The target is an ArnR1-like winged helix-turn-helix domain-containing protein from Pyrobaculum.

Target sequence: MARKRRRSRLEIVIDILETVKAECKPPTRIATEANLAYDRMVKILEALVARGLVRENAGTFCISAEGLKLLESYSQWKWLLDLLGV

Starting minibinder: NEEEEEEEELEEKLLSSIIRTLLEAASAAAEESGGSSEEKRLAHRLAQRKIISVTLEYKRRRRSN

This is the structural model for those sequences.
Amino acid sequence: MARKRRRSRLEIVIDILETVKAECKPPTRIATEANLAYDRMVKILEALVARGLVRENAGTFCISAEGLKLLESYSQWKWLLDLLGV
Amino acid sequence: NEEEEEEEELEEKLLSSIIRTLLEAASAAAEESGGSSEEKRLAHRLAQRKIISVTLEYKRRRRSN
């Protein structure tokens, strides 16, 4: 029996940031690695750029310092977010 | 259709609030990296209370319909 659990919107943001943590990537690679439909990923990515969590560079996307802060903070507070059902 | 739009709007507001709160917590921790143990504990407690407060506000709004 396959387990089905939808990721929260926050978890999806974190997954995208994780895909570009080590290196900049084009959108097609990000969508594949984050397991997202391309159109949905692009919408989220644009929002991340607008918030300064991701930076665009020559058709690829890179994590910003602010994005790294979010990843570290999420790691610290994930236990609480899970408890609260976020 | 209107219920779906309202639910999506509330989810986006929670997401934005949580991201902002997590970023504020990280900034406060960085500022207190050279602080006393008491200052670090206070910053940690305040971040925890803010995360709880933001989340409960959202859940209360969902229940009020």

All structures and effects of mutations described here are computed predictions, not measurements.

Q: The first trial makes L22→Y, I52→M and K59→M in the binder. L22 rests against target L70, S73 and W77, I52 touches target L80, and K59 hydrogen-bonds to the backbone of target L84. Does this raise, lower or preserve predicted binding?

A: It lowers it sharply, so the starting sequence remains the working design. The variant has no reliable pose from which to read contacts. Tyrosine may be too bulky for the leucine's site, but any of the mutations could be responsible.

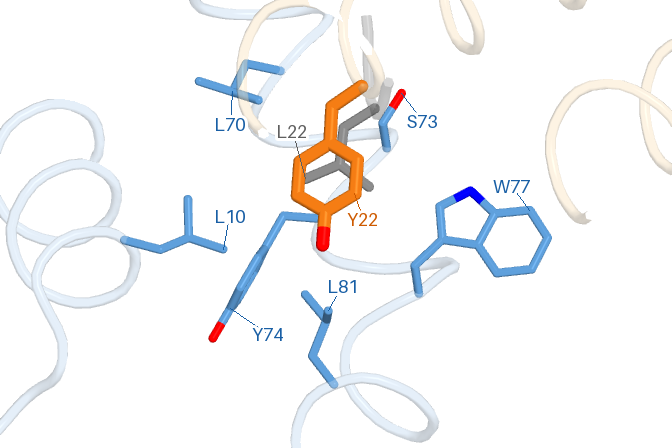
Binder L22→Y near target L70, S73 and W77, with the old side chain gray, the new one orange and target residues blue. Throughout, dashed lines are the polar contacts of just the one model drawn; the text counts only contacts that most of the models share.

Q: Take E8→K, E11→Q and Q48→V. On the binder's first helix, E8 and E11 contact target R9; on its second, Q48 lies against target W77. Is the variant predicted to gain or lose affinity?

A: It is predicted to lose a great deal and is discarded. Binder Q11 and V48 keep their partners and L22 adds target Y74, but K8 has no stable contact. Removing negative charge near an arginine may hurt, though the valine could also contribute.

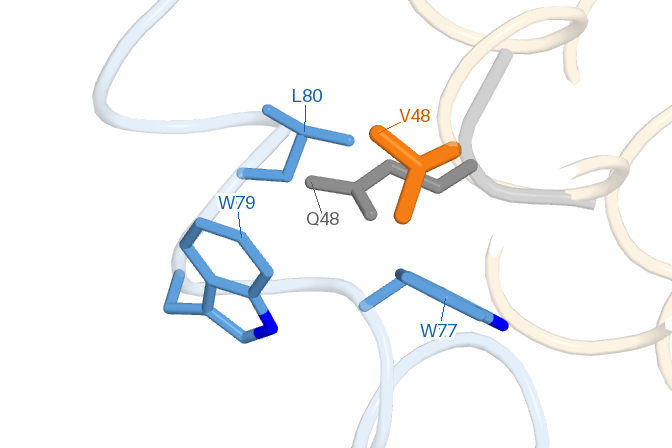
Binder Q48→V beside target W77, W79 and L80.

Q: Binder E8 has a backbone hydrogen bond with target R9, R20 grazes target R51, and S27 hydrogen-bonds to target K69. Would E8→D, R20→P and S27→T mature affinity?

A: No, they severely erode predicted affinity, and none is kept. The binder cannot be placed with confidence. Proline is a natural suspect, since it interrupts backbone hydrogen bonding within the first helix.

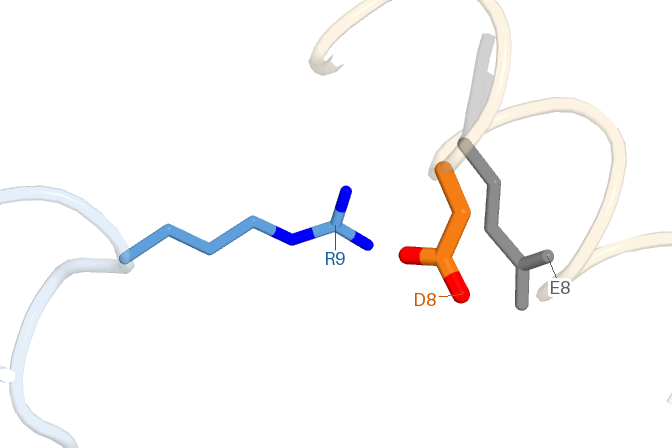
Binder E8→D near target R9, with the variant laid onto the earlier design's pose.

Q: Binder L15 sits against target R9 and L10, and A47 against target W77. Would L15→F with A47→S compromise the binder's hold?

A: Yes, the predicted hold is far weaker, and the working design stays. No dependable pose emerges. Phenylalanine might crowd its neighbors, or polar serine might suit the tryptophan ring less well than alanine does.

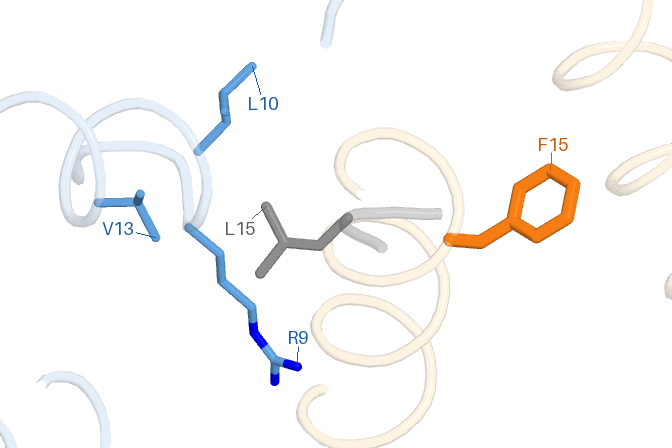
Binder L15→F beside target R9, L10 and V13.

Q: Binder I18 touches target L81, R20 skims target R51, and A25 just reaches target S73 and W77. Which way does binding move with I18→L, R20→E and A25→L?

A: Downward in the prediction, so the set is dropped. Binder L18 trades target L81 for L10, L25 settles against target W77, and Q48 adds target L80. E20 still only skims target R51, despite their opposite charges. These contacts do not explain the loss.

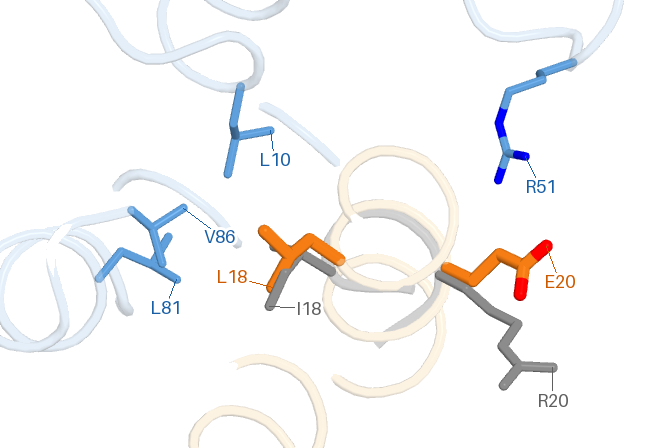
Binder I18→L and R20→E with target L10, R51, L81 and V86.

Q: Consider L15→A and E32→V. Binder L15 contacts target R9 and L10, while E32 has no lasting partner on the target. Is predicted binding raised, lowered or preserved?

A: Raised, and both mutations enter the working design. A15 keeps the leucine's partners. Binder I18 gains target L10 and V86, and I19 gains target L10, although E11 loosens from target R9. The smaller side chain plausibly lets its neighbors settle closer, but its effect is not separated from that of V32, which still makes no stable contact.

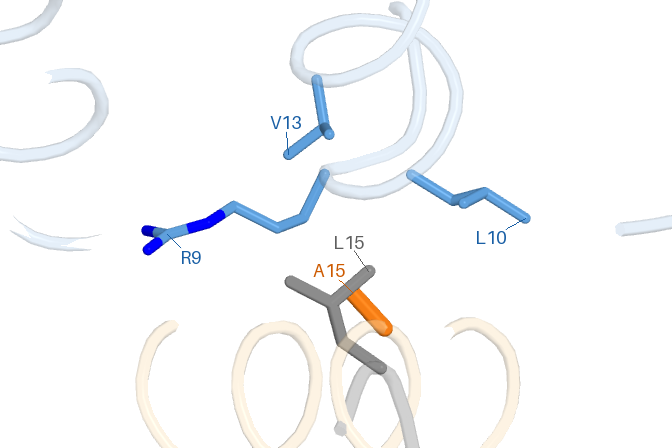
Binder L15→A beside target R9, L10 and V13.

Q: Binder A25 brushes target S73 and W77, and H44 leans on that same tryptophan. Does the variant with A25→G and H44→S gain or lose affinity?

A: It loses much of its predicted affinity and is set aside. G25 has no persistent contact, and S44 hardly reaches target W77. The smaller residues probably leave the ring less covered, and glycine may also destabilize the helix.

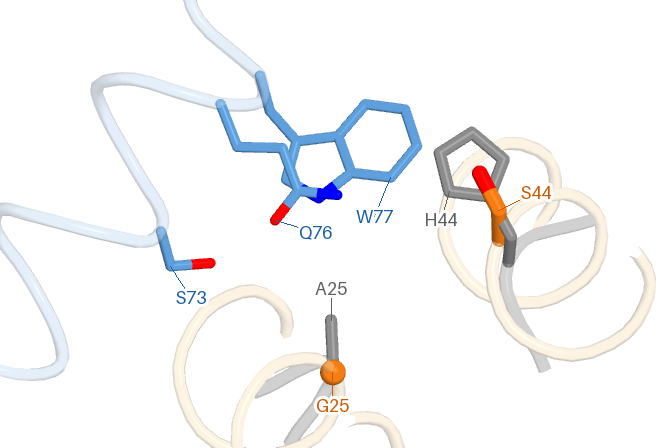
Binder H44→S and A25→G around target S73, Q76 and W77.

Q: Binder E11 now lightly touches target S8 and R9, while L22 nestles among target L70, S73, Y74 and W77. Would E11→K with L22→F compromise the hold?

A: Yes, badly, according to the prediction, and neither is kept. Without a trustworthy pose we can only guess why: lysine may repel target R9, and a rigid ring may not fit where leucine does.

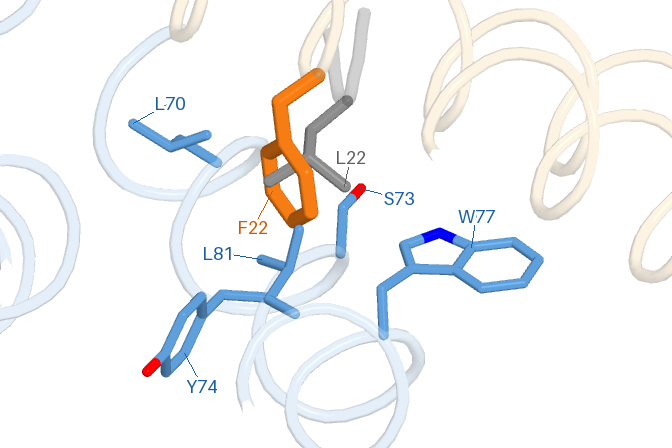
Binder L22→F among target L70, S73, Y74 and W77.

Q: Now try S16→V, L22→H and H44→N. Binder S16 hydrogen-bonds to target R51, L22 occupies the site between target L70 and W77, and H44 also meets that tryptophan. Which direction does binding move?

A: Predicted binding moves steeply downward, leaving the working design unchanged. The pose is uncertain. Valine cannot make serine's side-chain hydrogen bond, and histidine brings polarity to a largely hydrophobic site; either could matter, as could the asparagine.

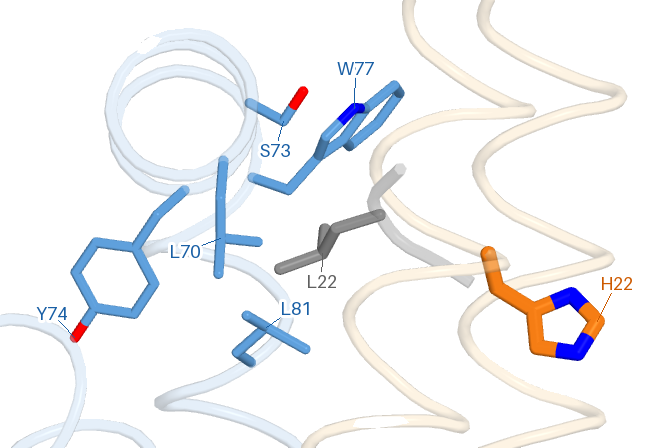
Binder L22→H among target L70, S73, Y74 and W77.

Q: Binder L23 lies against target E66, K69 and L70, I52 against target L80, and T55 against target L84 and V86. Do L23→M, I52→D and T55→I raise, lower or preserve binding?

A: They greatly lower predicted binding and are discarded. No convincing pose is found. Burying aspartate's charge against a leucine would be costly, which makes I52→D a likely but unproven cause.

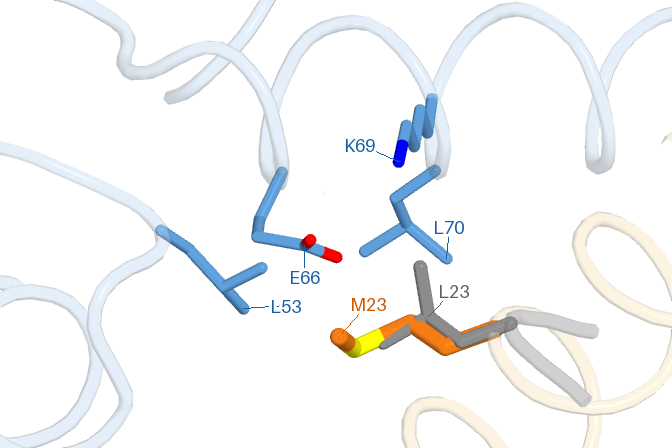
Binder L23→M near target L53, E66, K69 and L70.

Q: Suppose we make E11→D, R20→T and T55→V. Binder E11 grazes target S8 and R9, R20 grazes target R51, and T55 contacts target L84 and V86. Is affinity gained or lost?

A: Predicted affinity is gained, and all three join the working design. D11 rests against target R9 and hydrogen-bonds to its backbone, T20 hydrogen-bonds to target R51, and V55 keeps the threonine's partners. The new bonds, the removal of a positive charge near an arginine, and a better hydrophobic match may each help.

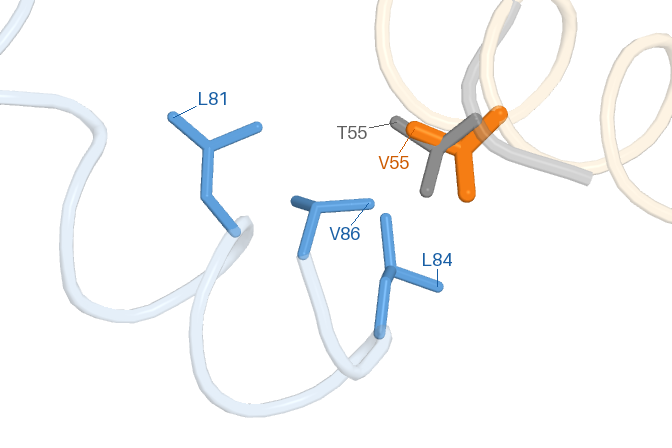
Binder T55→V beside target L81, L84 and V86.

Q: Binder I18 contacts target L10, L81 and V86; I19 contacts target L10, V13, R51 and L70; and I52 contacts target L80. Would I18→M, I19→E and I52→F count as affinity-maturing?

A: No, computed affinity erodes drastically, and the working design stands. The variant has no well-defined placement. Although glutamate could pair with target R51, its other neighbors would be hydrophobic, so buried charge may be part of the problem.

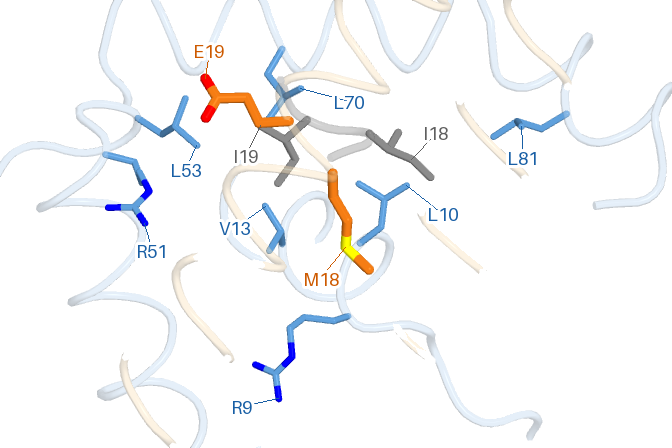
Binder I19→E and I18→M with target L10, V13, R51, L70 and L81.

Q: Binder E6 has no regular target contact, S16 hydrogen-bonds to target R51, and I18 meets target L10, L81 and V86. Would E6→R, S16→D and I18→L compromise the hold?

A: Unlikely; the hold is predicted to tighten, and all three are carried forward. D16 forms a salt bridge with target R51 and retains the backbone hydrogen bond. L18 keeps target L10 and L81, binder L14 picks up target V86, and D11 adds target S8. Binder R6 remains without a partner.

The salt bridge is an appealing explanation, though it is not tested alone. Notice that I18→L has now appeared in both a losing set and a winning one, so a group's result cannot be assigned to each member.

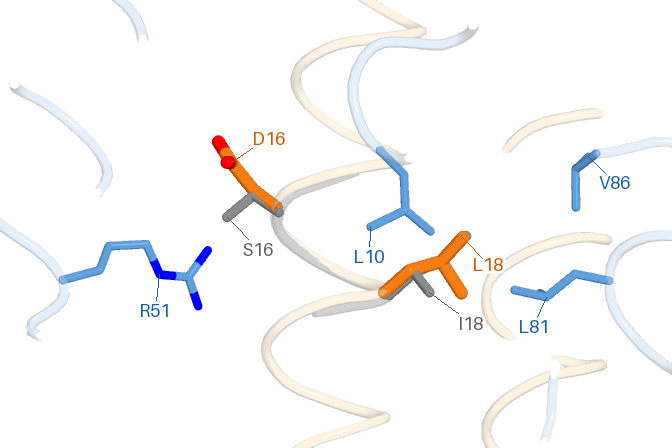
Binder I18→L and S16→D with target L10, R51, L81 and V86.

Q: Binder L22 sits among target L70, S73, Y74 and W77, L23 against target E66, K69 and L70, and S27 hydrogen-bonds to that lysine. Where does binding move with L22→E, L23→F and S27→Q?

A: Far downward in the prediction, so none is adopted. E22 hydrogen-bonds to target S73 but loses target L70 and Y74, while F23 trades target K69 for L53. Binder A26 and Q27 also lose the lysine, and I19 loses target V13, although Y58 gains target V86. Charge in a hydrophobic site and the release of the lysine probably both hurt.

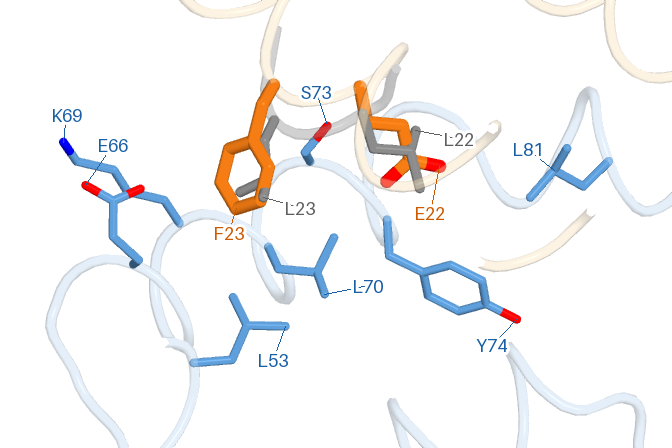
Binder L22→E and L23→F with target L53, E66, K69, L70, S73 and Y74.

Q: Binder L18 touches target L10 and L81, while T20 and S27 hydrogen-bond to target R51 and K69, respectively. Do L18→Y, T20→V and S27→N raise, lower or preserve binding?

A: They lower modelled binding severely and are dropped. N27 keeps its hydrogen bond, V20 cannot, and Y18 exchanges target L81 for V86. Binder D11, L14 and I19 lose target S8, V86 and L10, respectively. The tyrosine may displace its neighbors, compounding the lost bond.

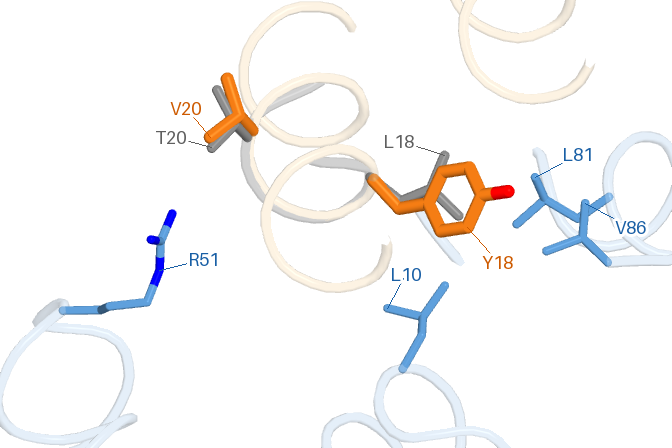
Binder L18→Y and T20→V with target L10, R51, L81 and V86.

Q: Binder E8 just reaches target R6, L18 meets target L10 and L81, and V55 meets target L84 and V86. With E8→L, L18→F and V55→I, does the variant gain or lose affinity?

A: It loses predicted affinity, and the working design is retained. L8 finds no stable partner. F18 adds target V86 and I55 adds target L81, but binder L14 loses target V86 and I19 loses target L10. As with tyrosine, the larger residues seem to gain contacts at their neighbors' expense.

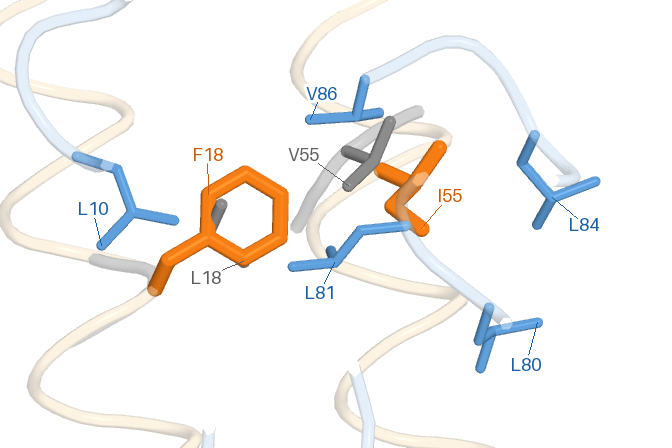
Binder V55→I and L18→F with target L10, L81, L84 and V86.

The best design overall carries E6→R, E11→D, L15→A, S16→D, I18→L, R20→T, E32→V and T55→V. It has a confidently modelled interface and is predicted to bind far better than the start.

Final sequence: NEEEEREEELDEKLADSLITTLLEAASAAAEVSGGSSEEKRLAHRLAQRKIISVVLEYKRRRRSN

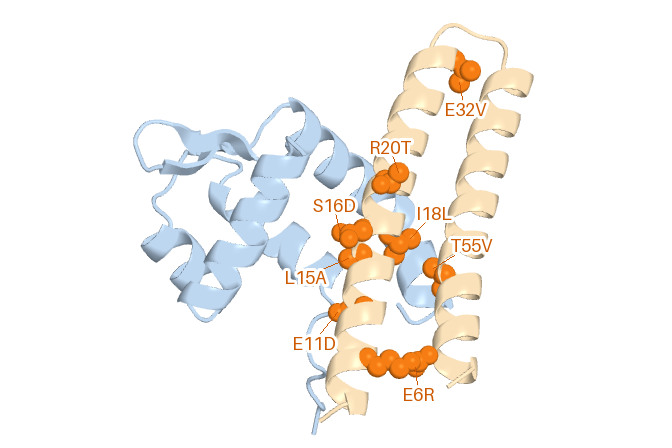
The whole final complex, with the target pale blue, the binder pale orange and side chains that differ from the start as orange spheres.

So what does this target want? The predictions favor a core of modest-sized aliphatic side chains. On the binder's first helix, that means a small A15, leucine or isoleucine at 18, and I19 around target L10, followed by L22 and L23 around target L70. On the second helix, binder H44, A47, Q48 and I51 cover target W77, while I52 and V55 meet the patch formed by target L80, L84 and V86.

Around that core, they favor polar partners for the target's basic residues: binder D11 and E12 for target R9, D16 and T20 for target R51, and S27 for target K69. Binder K59 adds a hydrogen bond to the backbone of target L84.

They disfavor variants with aromatic rings at binder positions 15, 18, 22 or 23, acidic residues at 19, 22 or 52, lysine near target R9, less cover for target W77, or proline or glycine within the first helix. Because every trial changes several residues together, each of these preferences is an inference from combinations.